# Side-chain substitutions in a minibinder against a CGNR zinc finger protein

The binder covered a surface formed by a helical segment of the target, the extended stretch that follows it, and a second loop from farther along the chain. The target was a CGNR zinc finger domain-containing protein from Alphaproteobacteria, possibly one domain of it, and the binder was an 86-residue miniprotein. All structures and binding outcomes were computed, and none was tested by experiment.

Target sequence: MAVSLPRPVSAIRLDGGRLAIDFANTIHDRFAADVEDYIATPERYVEWARRSGAIAVGEAIDVSRLEGESEGLMADVRSLRDATYRLLSACVDVAPLPEGPLLVANAWLLRARQSQSLTDDGLLRLLANPEDLRIPLKRIVLDLVDTMAGARAGEFKLKRCANQSSCGWIFADTSKNGRRRWCAMQTCGTASKSEARRHRR

Starting binder: MSSLEDPVLEARYTDDDVTIDIYVEFEGPTDDFRVYEVRLKLYAPSGRVRRFLLTLELSADASPRDLVEEALRQLSDMYERFVRER

The two are predicted to dock like this:
Amino acid sequence: MAVSLPRPVSAIRLDGGRLAIDFANTIHDRFAADVEDYIATPERYVEWARRSGAIAVGEAIDVSRLEGESEGLMADVRSLRDATYRLLSACVDVAPLPEGPLLVANAWLLRARQSQSLTDDGLLRLLANPEDLRIPLKRIVLDLVDTMAGARAGEFKLKRCANQSSCGWIFADTSKNGRRRWCAMQTCGTASKSEARRHRR
Amino acid sequence: MSSLEDPVLEARYTDDDVTIDIYVEFEGPTDDFRVYEVRLKLYAPSGRVRRFLLTLELSADASPRDLVEEALRQLSDMYERFVRER
Repeated sequence: MAVSLPRPVSAIRLDGGRLAIDFANTIHDRFAADVEDYIATPERYVEWARRSGAIAVGEAIDVSRLEGESEGLMADVRSLRDATYRLLSACVDVAPLPEGPLLVANAWLLRARQSQSLTDDGLLRLLANPEDLRIPLKRIVLDLVDTMAGARAGEFKLKRCANQSSCGWIFADTSKNGRRRWCAMQTCGTASKSEARRHRR
Repeated sequence: MSSLEDPVLEARYTDDDVTIDIYVEFEGPTDDFRVYEVRLKLYAPSGRVRRFLLTLELSADASPRDLVEEALRQLSDMYERFVRER
């Protein structure tokens, strides 16, 4: 009797190189017919946020409120994730930033900026509020801005995984020679080599 | 609601009439400092329950009491409010 269980959050790879990229990559096999949303529930969103660092060390999230937050919170998560992916994709393709995603990101950037303060160590930080279940999204959009700026400044190259048949993941290539082709060799690299061998003639 | 089921209880403490359960879900590297992914549950005499996820950084020899004390320190005003409203 086979039961299809959701993949545990611990099995989600964090191979994108940046928080915003890892967030966009929480859709598994984006180009596959049976695409999987790794963080489809509030509980999985919070678990992922802790594992990815979207909840920082020293921050707490009050998970008592998840029961009442489901639809609104998850709509916000999906909305920013789509915008993040489409903005990063435009950067990969050296294309104009799409208007809709840009509006979504700017709305979240405003909310994130309003939650920032200069702290006593001289750094600008998001104010931790355990009751704000959207702190991870605020941190993500701040990282998205830095990621796009870093890519534009040549600090790394944004690439799409070479496995074009199913994987839609984006990654920051920080390798010495800029030759990284897959989000992870152990998975997508191996799959691509196996596919190439089957098509040899 | 089983998707937020607590892992194995690491320790239970009492501060006056507030019960504090701590669960350690992950311990990071074994250098001088460790990263602990914890869950904290607070129980009030009124029957109120609050649940928090935290990531703590403490010395590698931290005790369960050290984890609870640091977790409560990071909650700060939220813990004080919980106690006040208990």

In the starting model, the binder's fourth strand ran alongside target residues Gly58 to Ser64 and formed backbone hydrogen bonds with them. The second and third strands met target Arg50, the binder's helix reached target Gly58, Pro130 and Glu131, and its N-terminal loop lay against target Glu43 and Val63. Each variant was built on the current lead, the best design up to that point, and compared with it.

## F52L

F52L was predicted to be deleterious. Binder Phe52, on the fourth strand, had rested against target Asp62 and Pro130, whereas leucine reached only Asp62. Binder Met78 also lost contact with target Glu131. Aromatic rings stack well against proline, and the smaller, branched side chain probably could not span the two target loops. The starting design remained the lead.

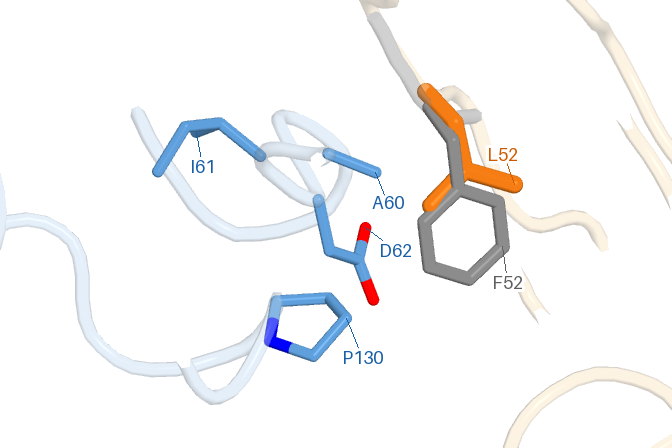
F52L near target Ala60, Ile61, Asp62 and Pro130, with the old side chain in gray, the new one in orange and target residues in blue. Only one of the repeated predictions is pictured each time, with dashes for its possible hydrogen bonds; the description keeps to bonds found in a majority of the models.

## E37L

With E37L, predicted binding was unchanged. Binder Glu37, on the third strand, had both lain against target Arg50 and formed a salt bridge with it. Leucine gave up the charge pair but touched target Arg50 and Arg51, while binder Glu25 came near the like-charged target Glu47. Contact with the arginines' aliphatic stems may have offset the lost bridge. The substitution was not kept.

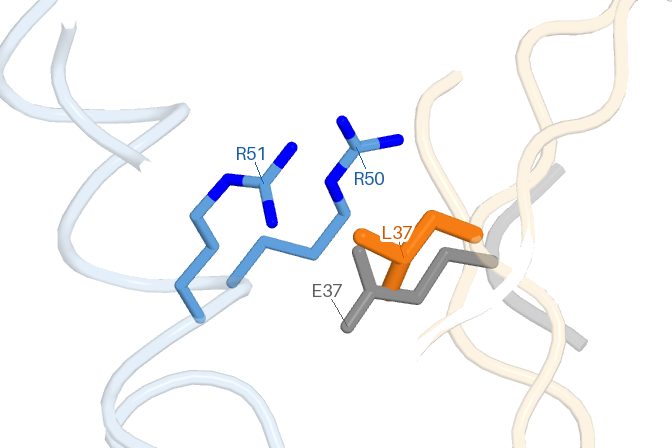
E37L beside target Arg50 and Arg51.

## A11P

A11P was predicted to be strongly deleterious. Binder Ala11, in the first strand, had made no lasting contact with the target, yet the variant could not be placed reliably on it. Proline lacks a backbone amide hydrogen and fits poorly within a strand, so it may have disturbed the sheet that presented the binding residues. The lead stood.

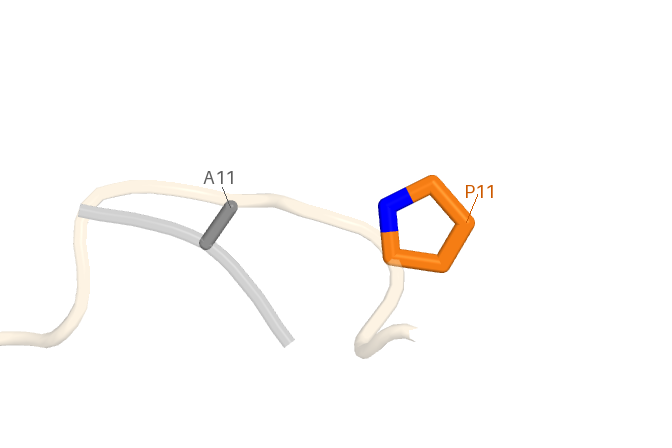
A11P, with the variant laid onto the earlier design's pose and no target residue close enough to draw.

## L4M, L53A and L54R

Together, L4M, L53A and L54R reduced predicted binding. Binder Leu4 had touched target Glu43 and Val63. On the fourth strand, Leu53 had nestled against target Val46, Arg50 and Val63 and hydrogen-bonded through its backbone to Ile61, while Leu54 had covered target Ala60.

The variant adopted a different pose, in which Met4 and Ala53 had no persistent partner and Arg54 only grazed target Thr174. Losing nonpolar bulk from the strand plausibly loosened the original arrangement, although the three effects could not be separated. None of the substitutions was retained.

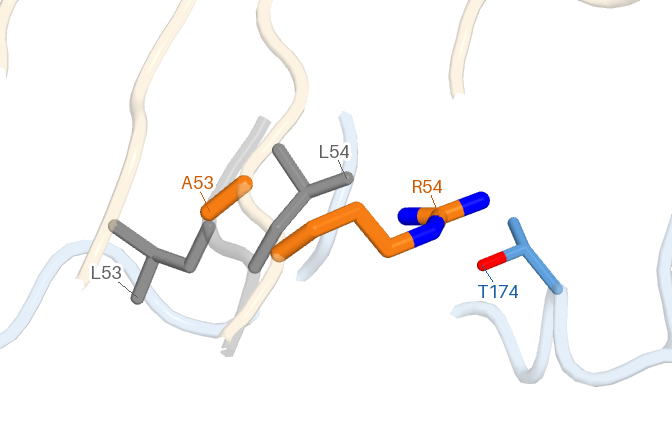
L53A and L54R with target Thr174, the old binder laid onto the new pose.

## M1G, F52Y and S63T

The combination of M1G, F52Y and S63T was predicted to be beneficial. Binder Tyr52 preserved the ring contacts with target Asp62 and Pro130, and loop positions 1 and 63 did not engage the target before or after.

The contact changes lay elsewhere. Binder Glu27 gained salt bridges to target Arg50 and Arg51, and binder Thr55 gained a hydrogen bond to target Arg50. That arginine lost its links to binder Glu25 and the Val38 backbone, and the binder's own Arg50 lost its bridge to target Glu131. The rearrangement may have accounted for the gain, but no single substitution could be credited. This variant became the current lead.

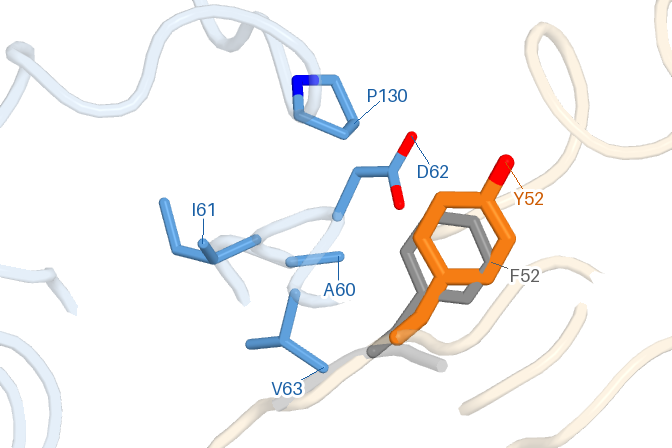
F52Y among target Ala60, Ile61, Asp62, Val63 and Pro130.

## L53F

L53F sharply reduced predicted binding. In the lead, binder Leu53 fitted against target Arg50 and Val63 while its backbone paired with target Ile61. With phenylalanine, no dependable binding arrangement emerged. The larger, rigid ring probably did not fit a space that suited leucine, and may have held the paired backbones apart. Leu53 was retained.

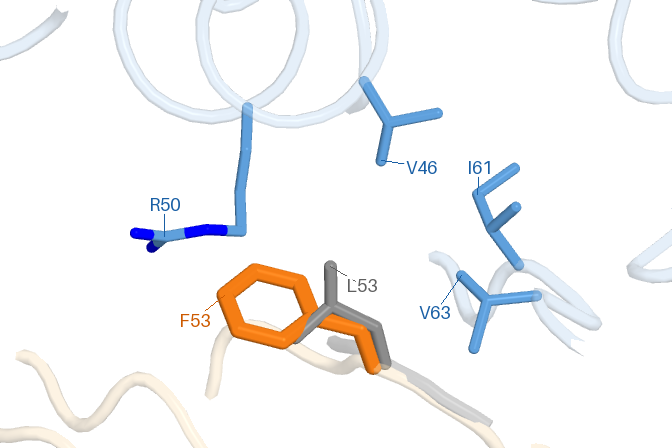
L53F, laid onto the earlier design's pose, with target Val46, Arg50, Ile61 and Val63.

## E27Q, E37S and L56V

Predicted binding fell steeply with E27Q, E37S and L56V. Binder Gln27 made only a hydrogen bond to target Arg50, where glutamate had bridged both Arg50 and Arg51. Ser37 still touched target Arg50 but could form no salt bridge, and Val56 lost the marginal contact of Leu56 with target Val57 and Gly58. Binder Leu53 also came away from target Val63, and the Thr55 hydrogen bond to target Arg50 disappeared.

Because removing the charge at position 37 had been tolerated earlier, neutralizing Glu27, or both acids at once, was a likely cause, though it was not isolated. The variant was discarded.

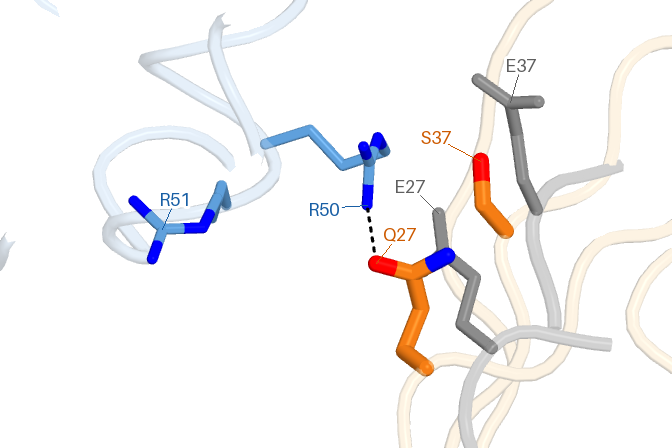
E27Q and E37S facing target Arg50 and Arg51.

## R51Q, L53F and T55D

R51Q, L53F and T55D were jointly predicted to be strongly deleterious. All three lay in the fourth strand, where binder Arg51, Leu53 and Thr55 had made backbone hydrogen bonds to target Val63 and Ser64, Ile61, and Gly58, respectively. Thr55 had also contacted target Arg50. The modelled placement of the variant was unreliable, as it had been with L53F alone, so little could be inferred about the other two substitutions. The lead did not change.

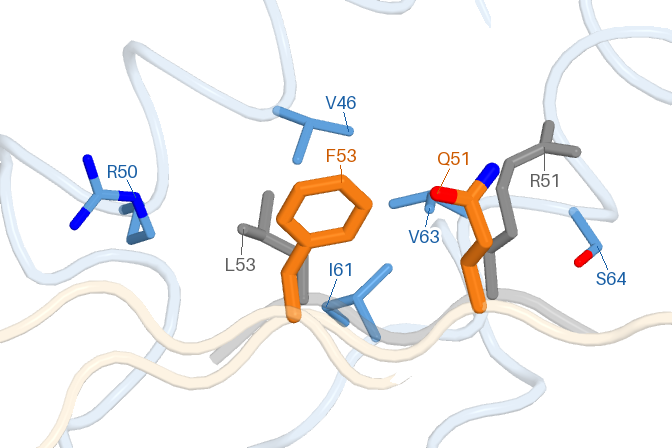
L53F and R51Q, laid onto the earlier design's pose, with target Val46, Arg50, Ile61, Val63 and Ser64.

## R50F

R50F caused a large reduction in predicted binding. Binder Arg50, on the fourth strand, had formed a salt bridge with target Asp62 despite lying near the like-charged target Arg65. The phenylalanine variant had no trustworthy position on the target. An uncharged ring could not pair with the aspartate, suggesting that this bridge helped to locate the strand. The arginine stayed.

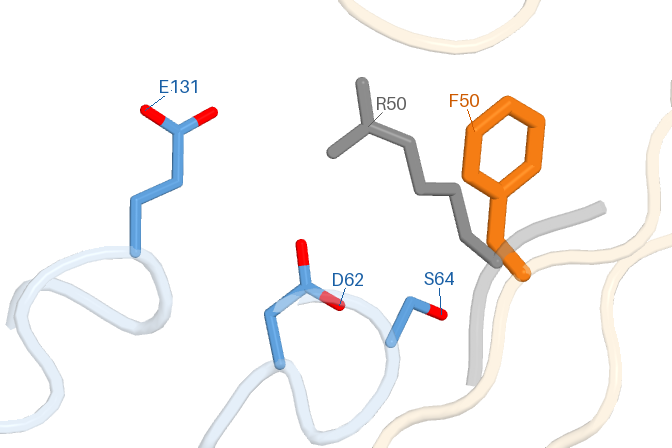
R50F, laid onto the earlier design's pose, with target Asp62, Ser64 and Glu131.

## L54M

L54M improved predicted binding. Binder Met54 lay against target Ala60, as leucine had done, so the contacts did not explain the gain. The flexible, unbranched side chain may have settled more closely over the small alanine while keeping the site nonpolar. The variant became the current lead.

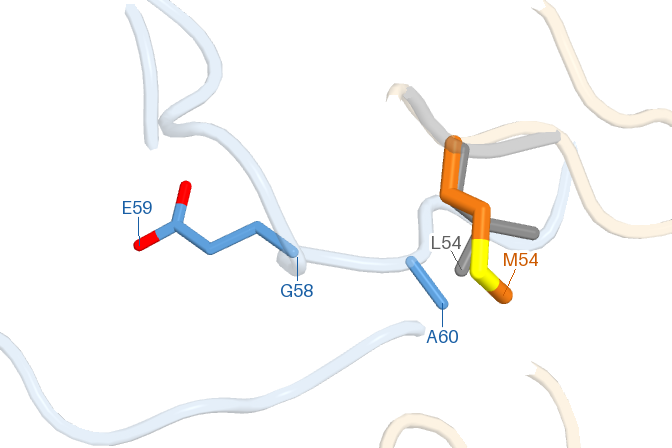
L54M next to target Gly58, Glu59 and Ala60.

## Y52F, Q74R and Y79I

Introducing Y52F, Q74R and Y79I was predicted to be beneficial. The restored binder Phe52 kept its contacts with target Asp62 and Pro130. On the helix, Arg74 touched target Gly58 as glutamine had, and added a hydrogen bond to its backbone, a natural partner for a long donor side chain. Position 79 remained out of contact.

Binder Leu75 also gained contact with target Ala60, and binder Arg50 recovered its bridge to target Glu131. Closer engagement of the helix may have contributed, but the gain belonged to the set. All three substitutions were carried forward.

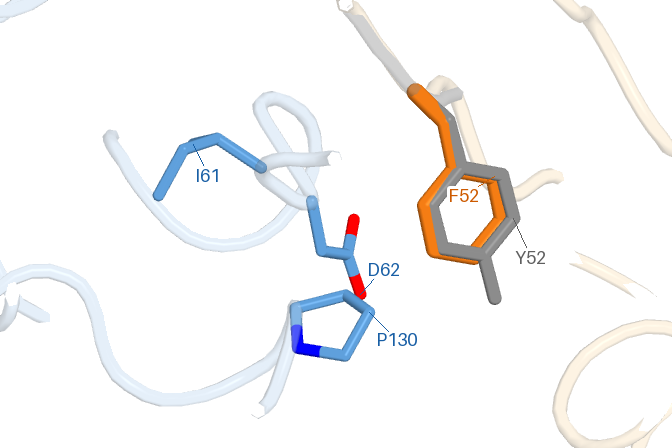
Y52F beside target Ile61, Asp62 and Pro130.

## R50Y, F52Y and M78I

With R50Y, F52Y and M78I, predicted binding was greatly reduced. Binder Tyr50 merely brushed target Ser64, where arginine had bridged Asp62 and Glu131. Tyr52 kept its partners and added target Ile61, while Ile78 retained target Pro130 but lost Glu131.

Binder Met54 gained contacts with target Gly58 and Glu59, but an Arg51 hydrogen bond to target Ser64, the Arg74 hydrogen bond to Gly58 and the Leu75 contact with Ala60 were lost. Tyr52 had been present in earlier leads, and R50F had been damaging alone, so loss of the arginine was the most probable cause. The lead was retained.

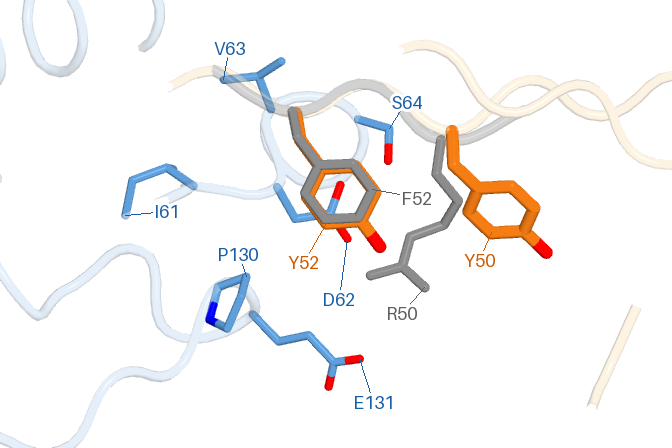
F52Y and R50Y with target Ile61, Asp62, Val63, Ser64, Pro130 and Glu131.

## E37L in the current lead

In this background, E37L was predicted to be neutral. Leucine again gave up the salt bridge while staying against target Arg50, and binder Leu53 shifted its contact from target Arg50 to Val46. Binder Glu27 may have supplied enough negative charge on its own. Glu37 remained in the lead.

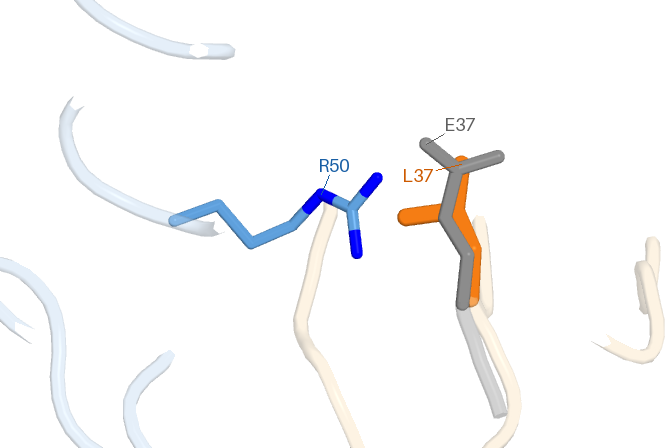
E37L against target Arg50.

## D15T, T30D and E37L

D15T, T30D and E37L left predicted binding unchanged. Binder position 15, in the first strand, and position 30, in a loop, had no stable target partner with either residue. Leu37 and Leu53 behaved as they had with E37L alone, consistent with the added substitutions having little effect. The variant was not adopted.

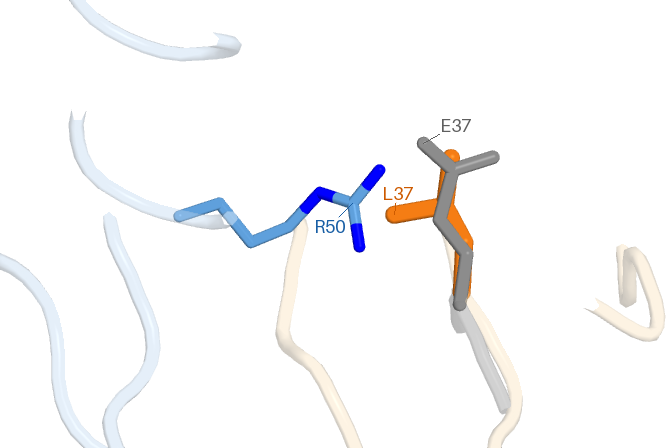
E37L and neighboring target Arg50.

## E5D, E37L and M78S

The set E5D, E37L and M78S was predicted to be neutral. Binder loop position 5 stayed clear of the target, and Leu37 touched target Arg50 without a salt bridge. Ser78 only skimmed target Pro130, whereas methionine had lain against both Pro130 and Glu131. Those methionine contacts therefore appeared dispensable, at least in this combination. The lead was unchanged.

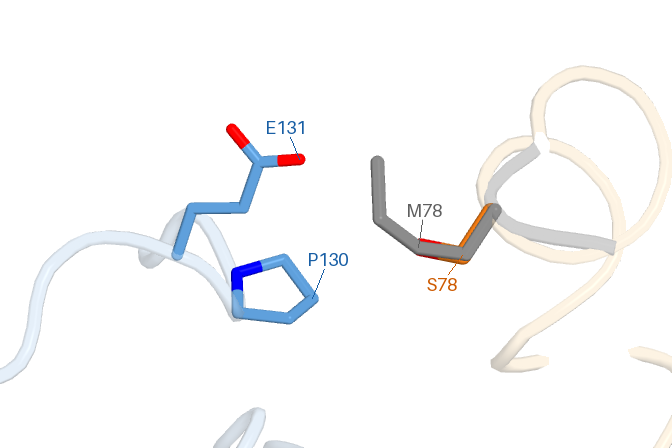
M78S near target Pro130 and Glu131.

## Final design

The best design was the variant produced by Y52F, Q74R and Y79I. It differed from the start by M1G, L54M, S63T, Q74R and Y79I, with position 52 back at phenylalanine. Its predicted binding was greatly improved over the start, and its interface was modelled with confidence.

Final binder: GSSLEDPVLEARYTDDDVTIDIYVEFEGPTDDFRVYEVRLKLYAPSGRVRRFLMTLELSADATPRDLVEEALRRLSDMIERFVRER

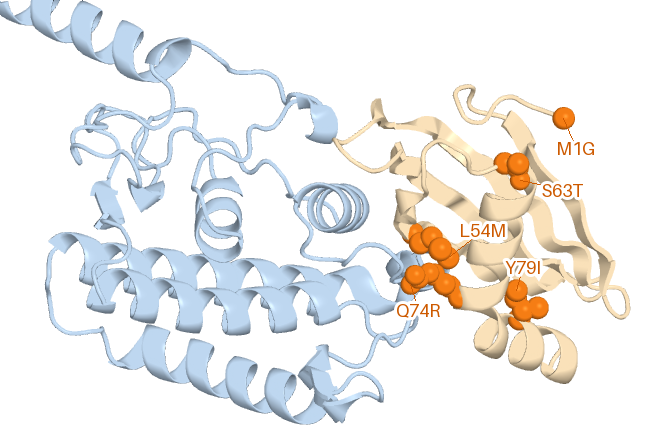
The whole final complex, with the target in pale blue, the binder in pale orange and side chains that differ from the start as orange spheres.

## What the predictions favored

The predictions favored a binder strand paired backbone to backbone with target Gly58 to Ser64 through binder positions 51, 53 and 55. Along it, the preferred side chains were arginine at 50 for target Asp62 and Glu131, an aromatic ring at 52 against target Pro130, leucine at 53 against target Val63, and methionine at 54 over target Ala60. The best design also placed Glu27 opposite target Arg50 and Arg51, Thr55 against target Arg50, and Arg74 at the target Gly58 backbone, although these were never tested singly. Position 37 accepted leucine, and position 78 accepted serine alongside it.

The changes to avoid were an aromatic residue at binder position 50, leucine at 52, phenylalanine at 53 and proline at 11 in the first strand. Evidence from combined substitutions also argued against pairing alanine at 53 with arginine at 54, and against removing both acids that faced the target's Arg50 and Arg51.